Q: The target is a phage tail assembly chaperone from Ligilactobacillus acidipiscis, with this sequence: MKIKVEQFKKTPFEVKASNKNVTAAYELQLNFAKVSQKMEQEDIDPMDIMQLNLDTTNHVIQFVCDILKLNDKQKDILEDMETQETTELATRISMRLMGMSEAEIASANEDKNGEEESPKK

The starting binder is a nanobody: EVQLVESGGGQVETGGSLRLSCQASGSTFKPLLMAWFRQRPGKEREFVATIKSISGSTTYGSSVKGRFTISRDNAKSTVYLQMNSLKPEDTAVYYCYAVFIAFDSWGQGTQVTVSS

Modelled complex:
């Protein structure tokens, strides 16, 4: 599949929906769900939040590097991006690997108030 | 970028009430929780109240429990702090705080001054 990430280059990245890449996408989303569940079940102190942010940020960065096969210059660009931007990028890539189109992802992002609904084919 | 903007601060007499608001904007992610912290003069920032996004579960600092109420309006991406029975020791800068997947954010703060 083709994934366009203009922060890194003008041409789209060629990404194979291999078992390895699809598995990595599901693992990222499962980790996000576990973080959300932890926030709901526990009294969270600042140190716990810092640790969750660190672990999640490291996972997000590694996921993007591995899936897009970034070169050293692109890794430097990624490391200089804000965490919100990097996390949004990883989410989009993971959803594409899981079978969503760019249009479906854009539609899901517009449905922000109240309960979020996932688009279905 | 996500931005948290507090409002509703000001000066009030002992026993009075204020309602703080904090609106989140600039993110496609929903907050996992939102909270209020405060920094009293010469002291470190301290926890006031938190509300969880899904359950709506709330937790309060011991010095404000029973007097302050945290609430949320999901449609407006806004969290509120209703402060009743205010005391001079509640004088502080009040900060909005939100936790998202992989990152958190702080507001700029709003001053609350409670006169004797």
């Amino acid at each position: 599949m083709k994934i366009k990430v203009e922060q890194f280059k003008k041409t789209p990245f060629e990404v194979k929906a291999s078992n390895k890449n699809v598995t990595a996408a599901y693992e990222l989303q499962l980790n996000f769900a576990k973080v959300s569940q932890k926030m709901e079940q526990e009294d969270i102190d600042p140190m716990d939040i810092m640790q969750l942010n660190l672990d999640t940020t490291n996972h997000v960065i590694q996921f993007v590097c591995d899936i897009l096969k970034l070169n050293d210059k692109q890794k430097d660009i990624l490391e200089d991006m804000e965490t919100q931007e990097t996390t949004e990028l990883a989410t989009r890539i993971s959803m594409r690997l899981m079978g969503m189109s760019e249009a479906e992802i854009a539609s899901a992002n517009e449905d922000k108030n109240g309960e979020e609904e996932s688009p279905k084919k | 970028e996500v931005q948290l903007v507090e409002s509703g601060g000001g000066q009030v007499e002992t026993g009075g009430s204020l309602r703080l608001s904090c609106q989140a904007s600039g993110s496609t992610f929903k907050p996992l929780l939102m909270a209020w912290f405060r920094q009293r003069p010469g002291k470190e920032r301290e926890f006031v109240a938190t509300i969880k996004s899904i359950s709506g579960s709330t937790t309060y600092g011991s010095s404000v429990k029973g007097r302050f109420t945290i609430s949320r309006d999901n449609a407006k991406s806004t969290v509120y702090l209703q402060m009743n029975s205010l005391k001079p020791e509640d004088t502080a800068v009040y900060y909005c705080y939100a936790v998202f997947i992989a990152f958190d954010s702080w507001g700029q703060g709003t001053q609350v001054t409670v006169s004797s």

Where does it sit?

A: On a mostly helical surface, where the target offers hydrophobic F32, V35, M39 and I49, polar N53, T56 and Q84, and acidic E40 and E88. Numbering is sequential along each chain, not an antibody scheme. Every structure here is computed, and every effect comes from comparing predicted interfaces rather than from measurement.

Q: What does F29L in CDR1 do to affinity?

A: Predicted affinity increases, and this design becomes the incumbent. Leucine rests against the target's T87 and E88 as phenylalanine does. Two contacts elsewhere lapse, but binder S27 now touches target Q84 and hydrogen-bonds to E88, so the smaller side chain may let the loop settle better.

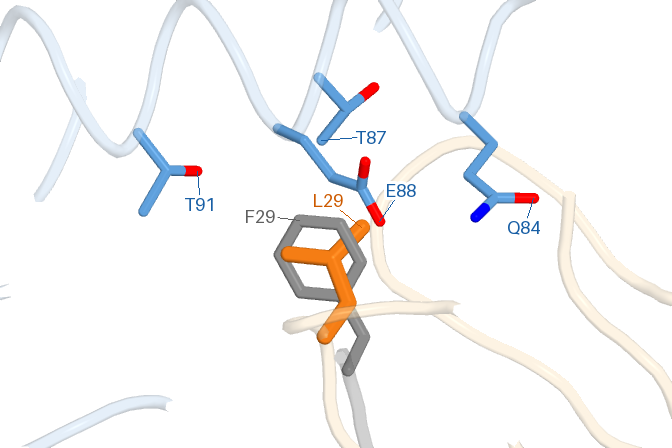
F29L beside target T87 and E88, with the old side chain gray, the new one orange and target residues blue. Each close-up shows one of several predicted models, with close polar atoms joined by dashes; the text counts only contacts that most of the models share.

Q: Would I54R+A102H be a stronger or a weaker candidate?

A: Far weaker, by prediction. In the incumbent, I54 in CDR2 lies against target E40, and A102 in CDR3 against target T56. The variant cannot be placed reliably. Histidine may be too bulky for alanine's spot, but either mutation could be responsible.

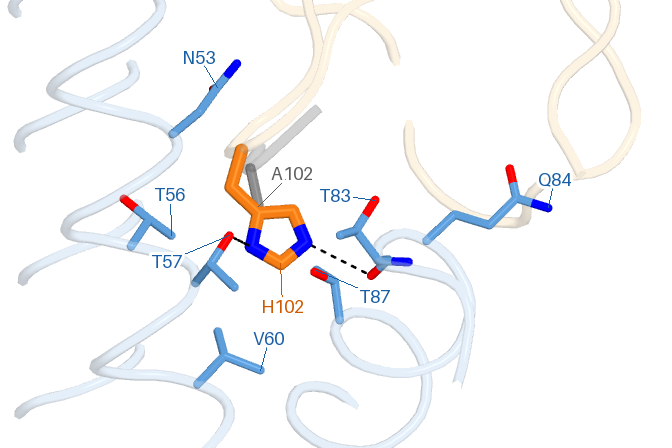
A102H among target T56, T57, T83 and T87.

Q: Judge S53D+V99I: does binding drop?

A: No, it is predicted to hold steady, and the incumbent stays. Binder D53 gains a backbone hydrogen bond to target E40, which serine only grazes. Binder I99 keeps valine's contact with target M39 but loses I49. Small gains and losses may cancel.

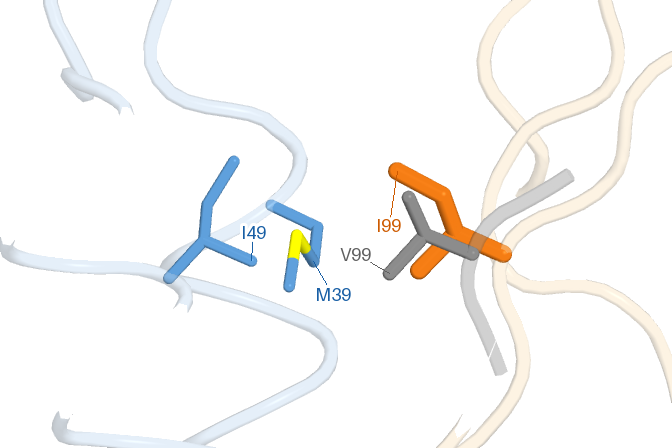
V99I beside target M39 and I49.

Q: Would one anticipate S55R binding less well than the incumbent?

A: Yes, much weaker binding is predicted. Binder S55 holds target E40 with both a backbone and a side-chain hydrogen bond, and arginine keeps only the first. A short hydroxyl apparently suits this carboxylate better than a long, flexible side chain of opposite charge.

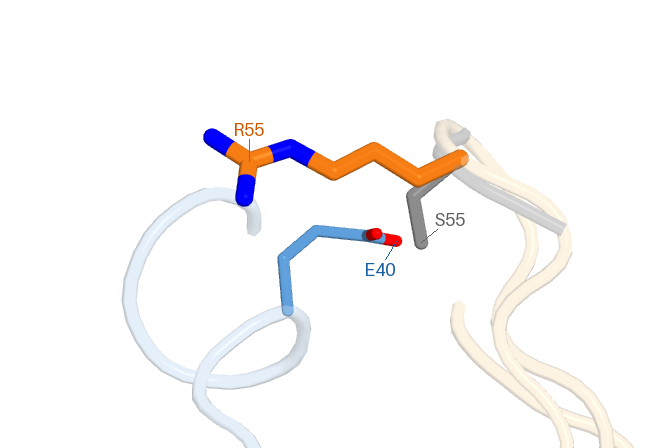
S55R beside target E40.

Q: How does I101V affect recognition of the target?

A: Modelled recognition looks essentially the same, so the mutation is not kept. Valine, one carbon smaller, loses target T87 but still meets F32 and V35, which seems to be enough hydrophobic contact.

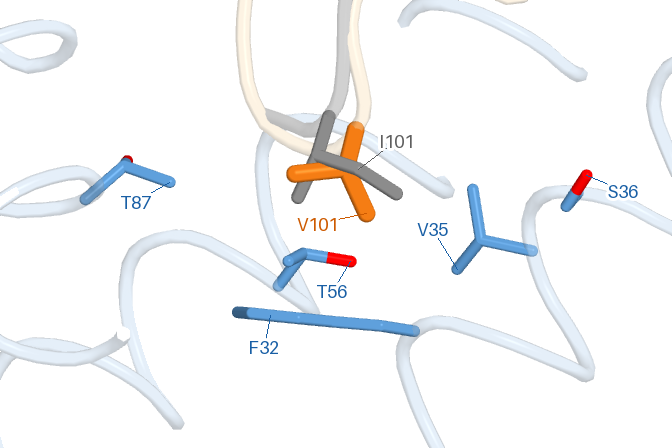
I101V near target F32, V35 and T87.

Q: Does binding survive I54Y+S55N+A102H intact?

A: No, it is predicted to weaken sharply, with no dependable pose. The mutations replace two binder residues that hold target E40 and the alanine against target T56. Both designs containing A102H fare badly, but both also change position 54, so the cause stays open.

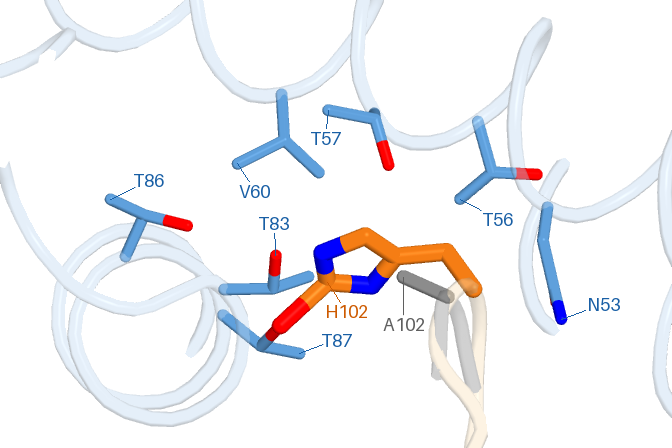
A102H near target N53, T56, V60 and T87.

Q: What is the effect of A102G on affinity?

A: Computed affinity decreases. Glycine makes a backbone hydrogen bond to target T57 but gives up alanine's packing against T56. The missing methyl group, or a floppier loop, probably costs more than the bond returns.

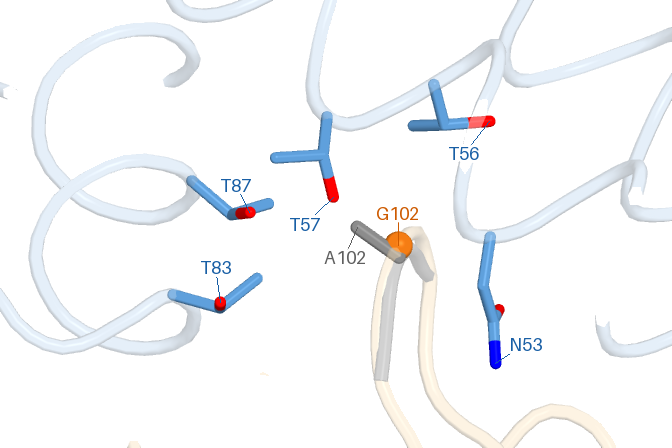
A102G beside target T56 and T57.

Q: Is L32I+I101L+D104S a stronger or a weaker candidate?

A: Much weaker, the prediction suggests, and the contacts do not explain it. Binder I32 still touches target S36 and M39. Binder L101 loses target T87 but keeps F32 and V35 and adds backbone hydrogen bonds to N53 and T56, while binder S104 also bonds to N53. Extra hydrogen bonds do not guarantee a better design.

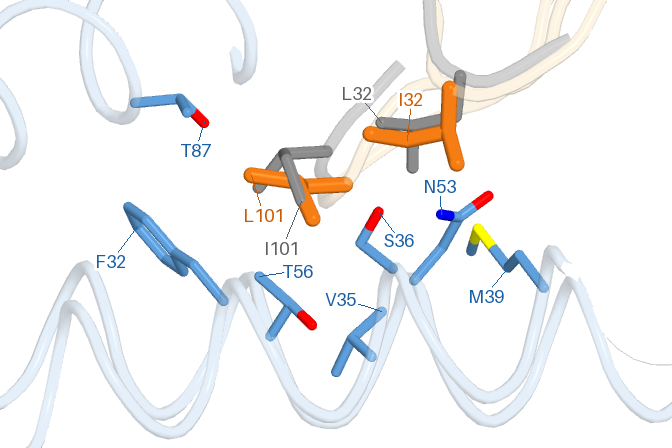
I101L and L32I with target F32, V35, S36 and M39.

Q: Does binding drop with K30R+S55E?

A: Yes, predicted binding drops. Binder K30 only brushes target D111, and arginine finds no lasting partner. Binder E55 keeps the backbone bond to target E40 but replaces serine's hydroxyl bond with a nearby negative charge. That is the likelier cause, although it is not isolated.

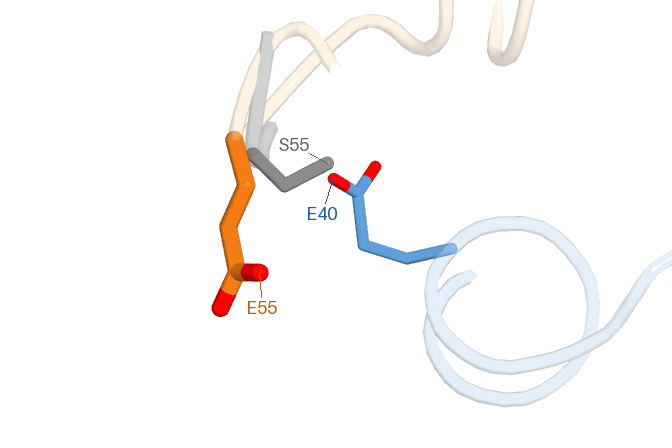
S55E beside target E40.

Q: Should one expect K52R+I101P+D104S to bind less well?

A: No, better binding is expected, and this is the new incumbent. Binder K52 bonds to the target backbone at M39 and Q41, whereas arginine, with more hydrogen-bond donors, reaches it at M39, E40 and E42. Binder P101 keeps target F32 and trades V35 and T87 for backbone bonds to N53 and T56. Binder S104 bonds to target N53, which aspartate hardly reaches. No single mutation can take the credit.

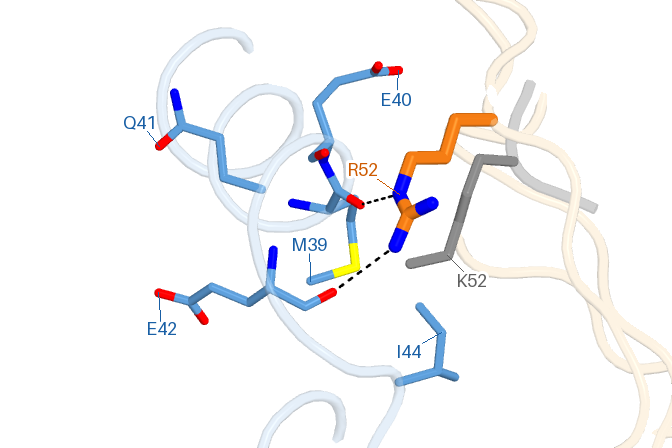
K52R alongside target M39, E40, Q41 and E42.

Q: What does F103L mean for recognition?

A: It looks essentially unchanged in the prediction, and the incumbent keeps F103. Both side chains lie against target T83 and Q84, so the aromatic ring seems dispensable.

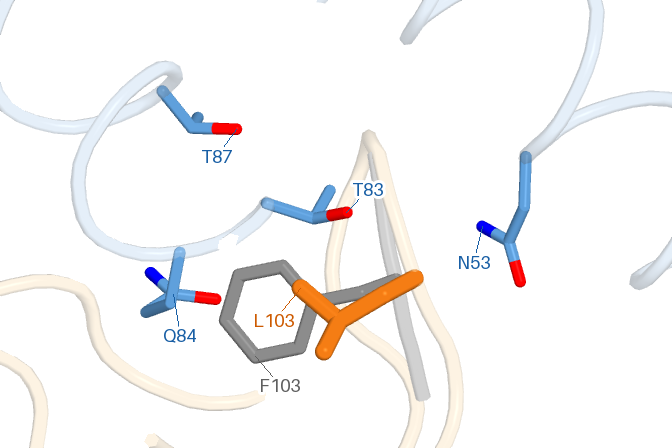
F103L beside target T83 and Q84.

Q: Does binding come through P101L+F103L+S104G intact?

A: No, it is predicted to weaken greatly, and no trustworthy pose emerges. Since F103L alone is tolerated, suspicion falls on the other mutations. Losing rigid proline and the serine that bonds to target N53 may loosen CDR3.

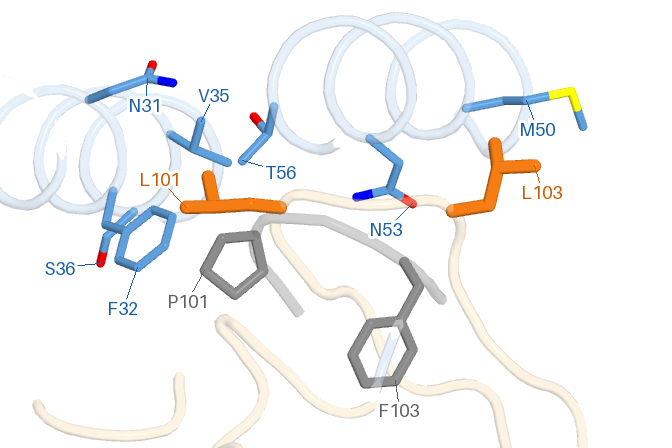
P101L and F103L laid onto the incumbent's pose, with target F32, V35, N53 and T56.

Q: Evaluate T28K+Y97V for affinity.

A: Predicted affinity falls steeply, and the binder shifts position. Binder T28 hydrogen-bonds to target E88 and touches N109, while lysine only skims Q84 and E88 despite its favorable charge. Binder V97 loses tyrosine's packing against target P46 and I49. Binder G26 and S27 also lose contacts, and either mutation could drive the shift.

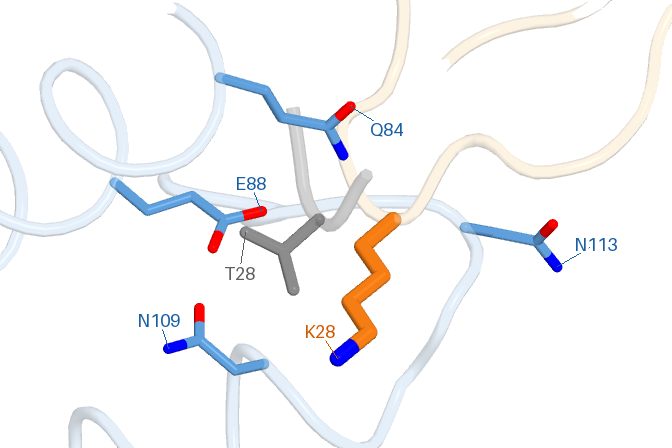
T28K near target Q84, E88 and N109.

Q: Would R52G+S104E make a stronger or a weaker candidate?

A: A far weaker one in the prediction, with no reliable placement. Glycine removes the side chain that grips the target backbone around E40, and glutamate puts a longer, charged group where serine bonds to target N53. Either loss could matter.

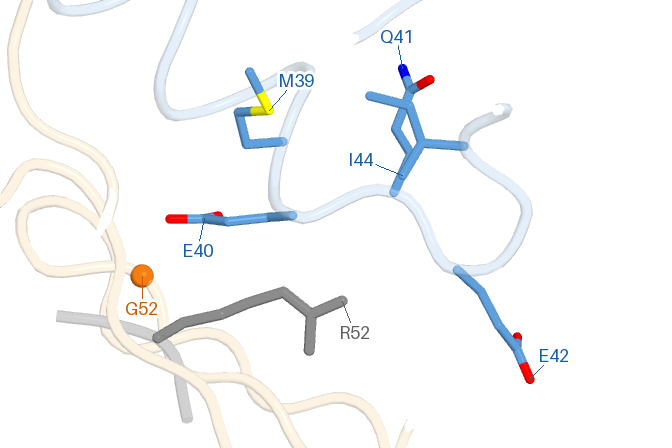
R52G alongside target M39, E40 and E42.

Q: Judge S27T+T28Y: does binding fall?

A: No, predicted binding climbs, and this design becomes the incumbent. Binder T27 preserves serine's contacts with target Q84 and E88. Binder Y28 still bonds to target E88 and touches N109, but now also packs against E88 and adds a backbone bond to K112. The broad ring may supply the gain, though neither mutation is tested alone.

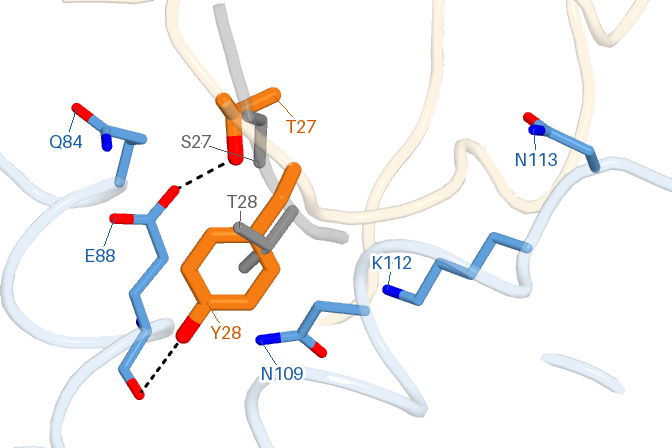
T28Y and S27T with target Q84, E88, N109 and K112.

Q: Is R52K+P101I expected to bind less well than the incumbent?

A: Yes, weaker binding is predicted. Binder K52 bonds to the target backbone at Q41 instead of E42, and binder I101 regains target V35 but lacks proline's backbone bonds to N53 and T56. Packing against target I44 also thins. Because binder S104 remains, this reversal suggests that R52, P101 or both contribute in their own right.

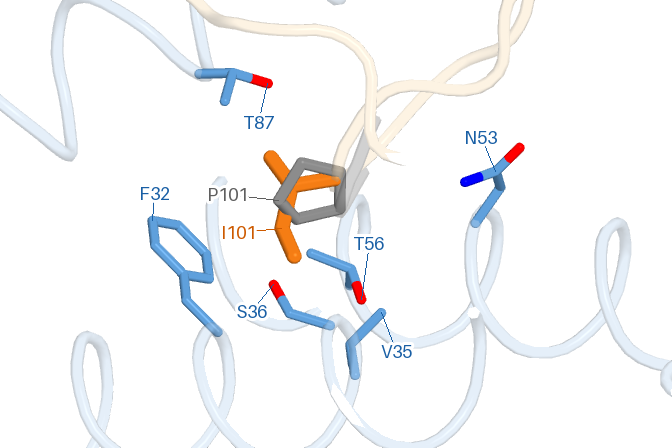
P101I near target F32, V35, N53 and T56.

Q: Which design is best overall?

A: The one carrying S27T+T28Y+F29L+K52R+I101P+D104S. It is predicted to bind far better than the start, with a confidently modelled interface: EVQLVESGGGQVETGGSLRLSCQASGTYLKPLLMAWFRQRPGKEREFVATIRSISGSTTYGSSVKGRFTISRDNAKSTVYLQMNSLKPEDTAVYYCYAVFPAFSSWGQGTQVTVSS

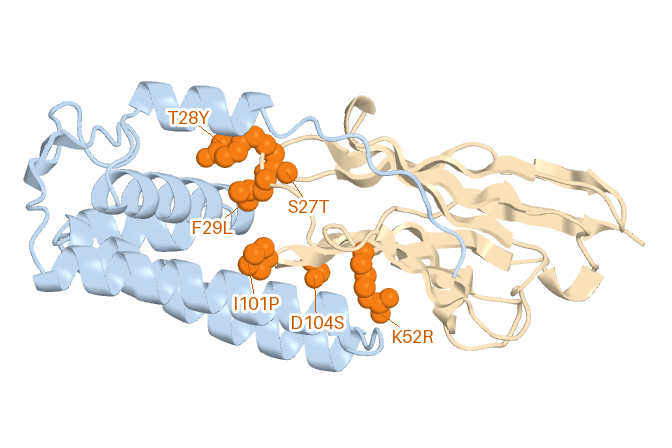
The final complex, with the target pale blue, the binder pale orange and side chains that differ from the start as orange spheres.

Q: What does this target want from a binder?

A: In CDR1, the predictions favor a small hydroxyl at 27, tyrosine at 28 and leucine at 29, gathered around target Q84 and E88. In CDR2, they favor arginine at 52 against the target backbone, with I54 and S55 holding target E40. Hydrophobic binder residues 32, 33 and 99 cover target M39, and binder Y97 meets target I49.

The rest of CDR3 does best with proline at 101, alanine at 102 and serine at 104 facing target N53 and T56, and with phenylalanine or leucine at 103. The preferences at 27, 28, 52, 101 and 104 rest on combined mutations.

The predictions argue against arginine at 55 and glycine at 102. Less certainly, they disfavor other replacements at 54 and 55, histidine at 102, lysine at 28, and shrinking 52 or 97. Around this target's glutamates, well-placed hydrogen bonds and packing appear to count for more than added positive charge.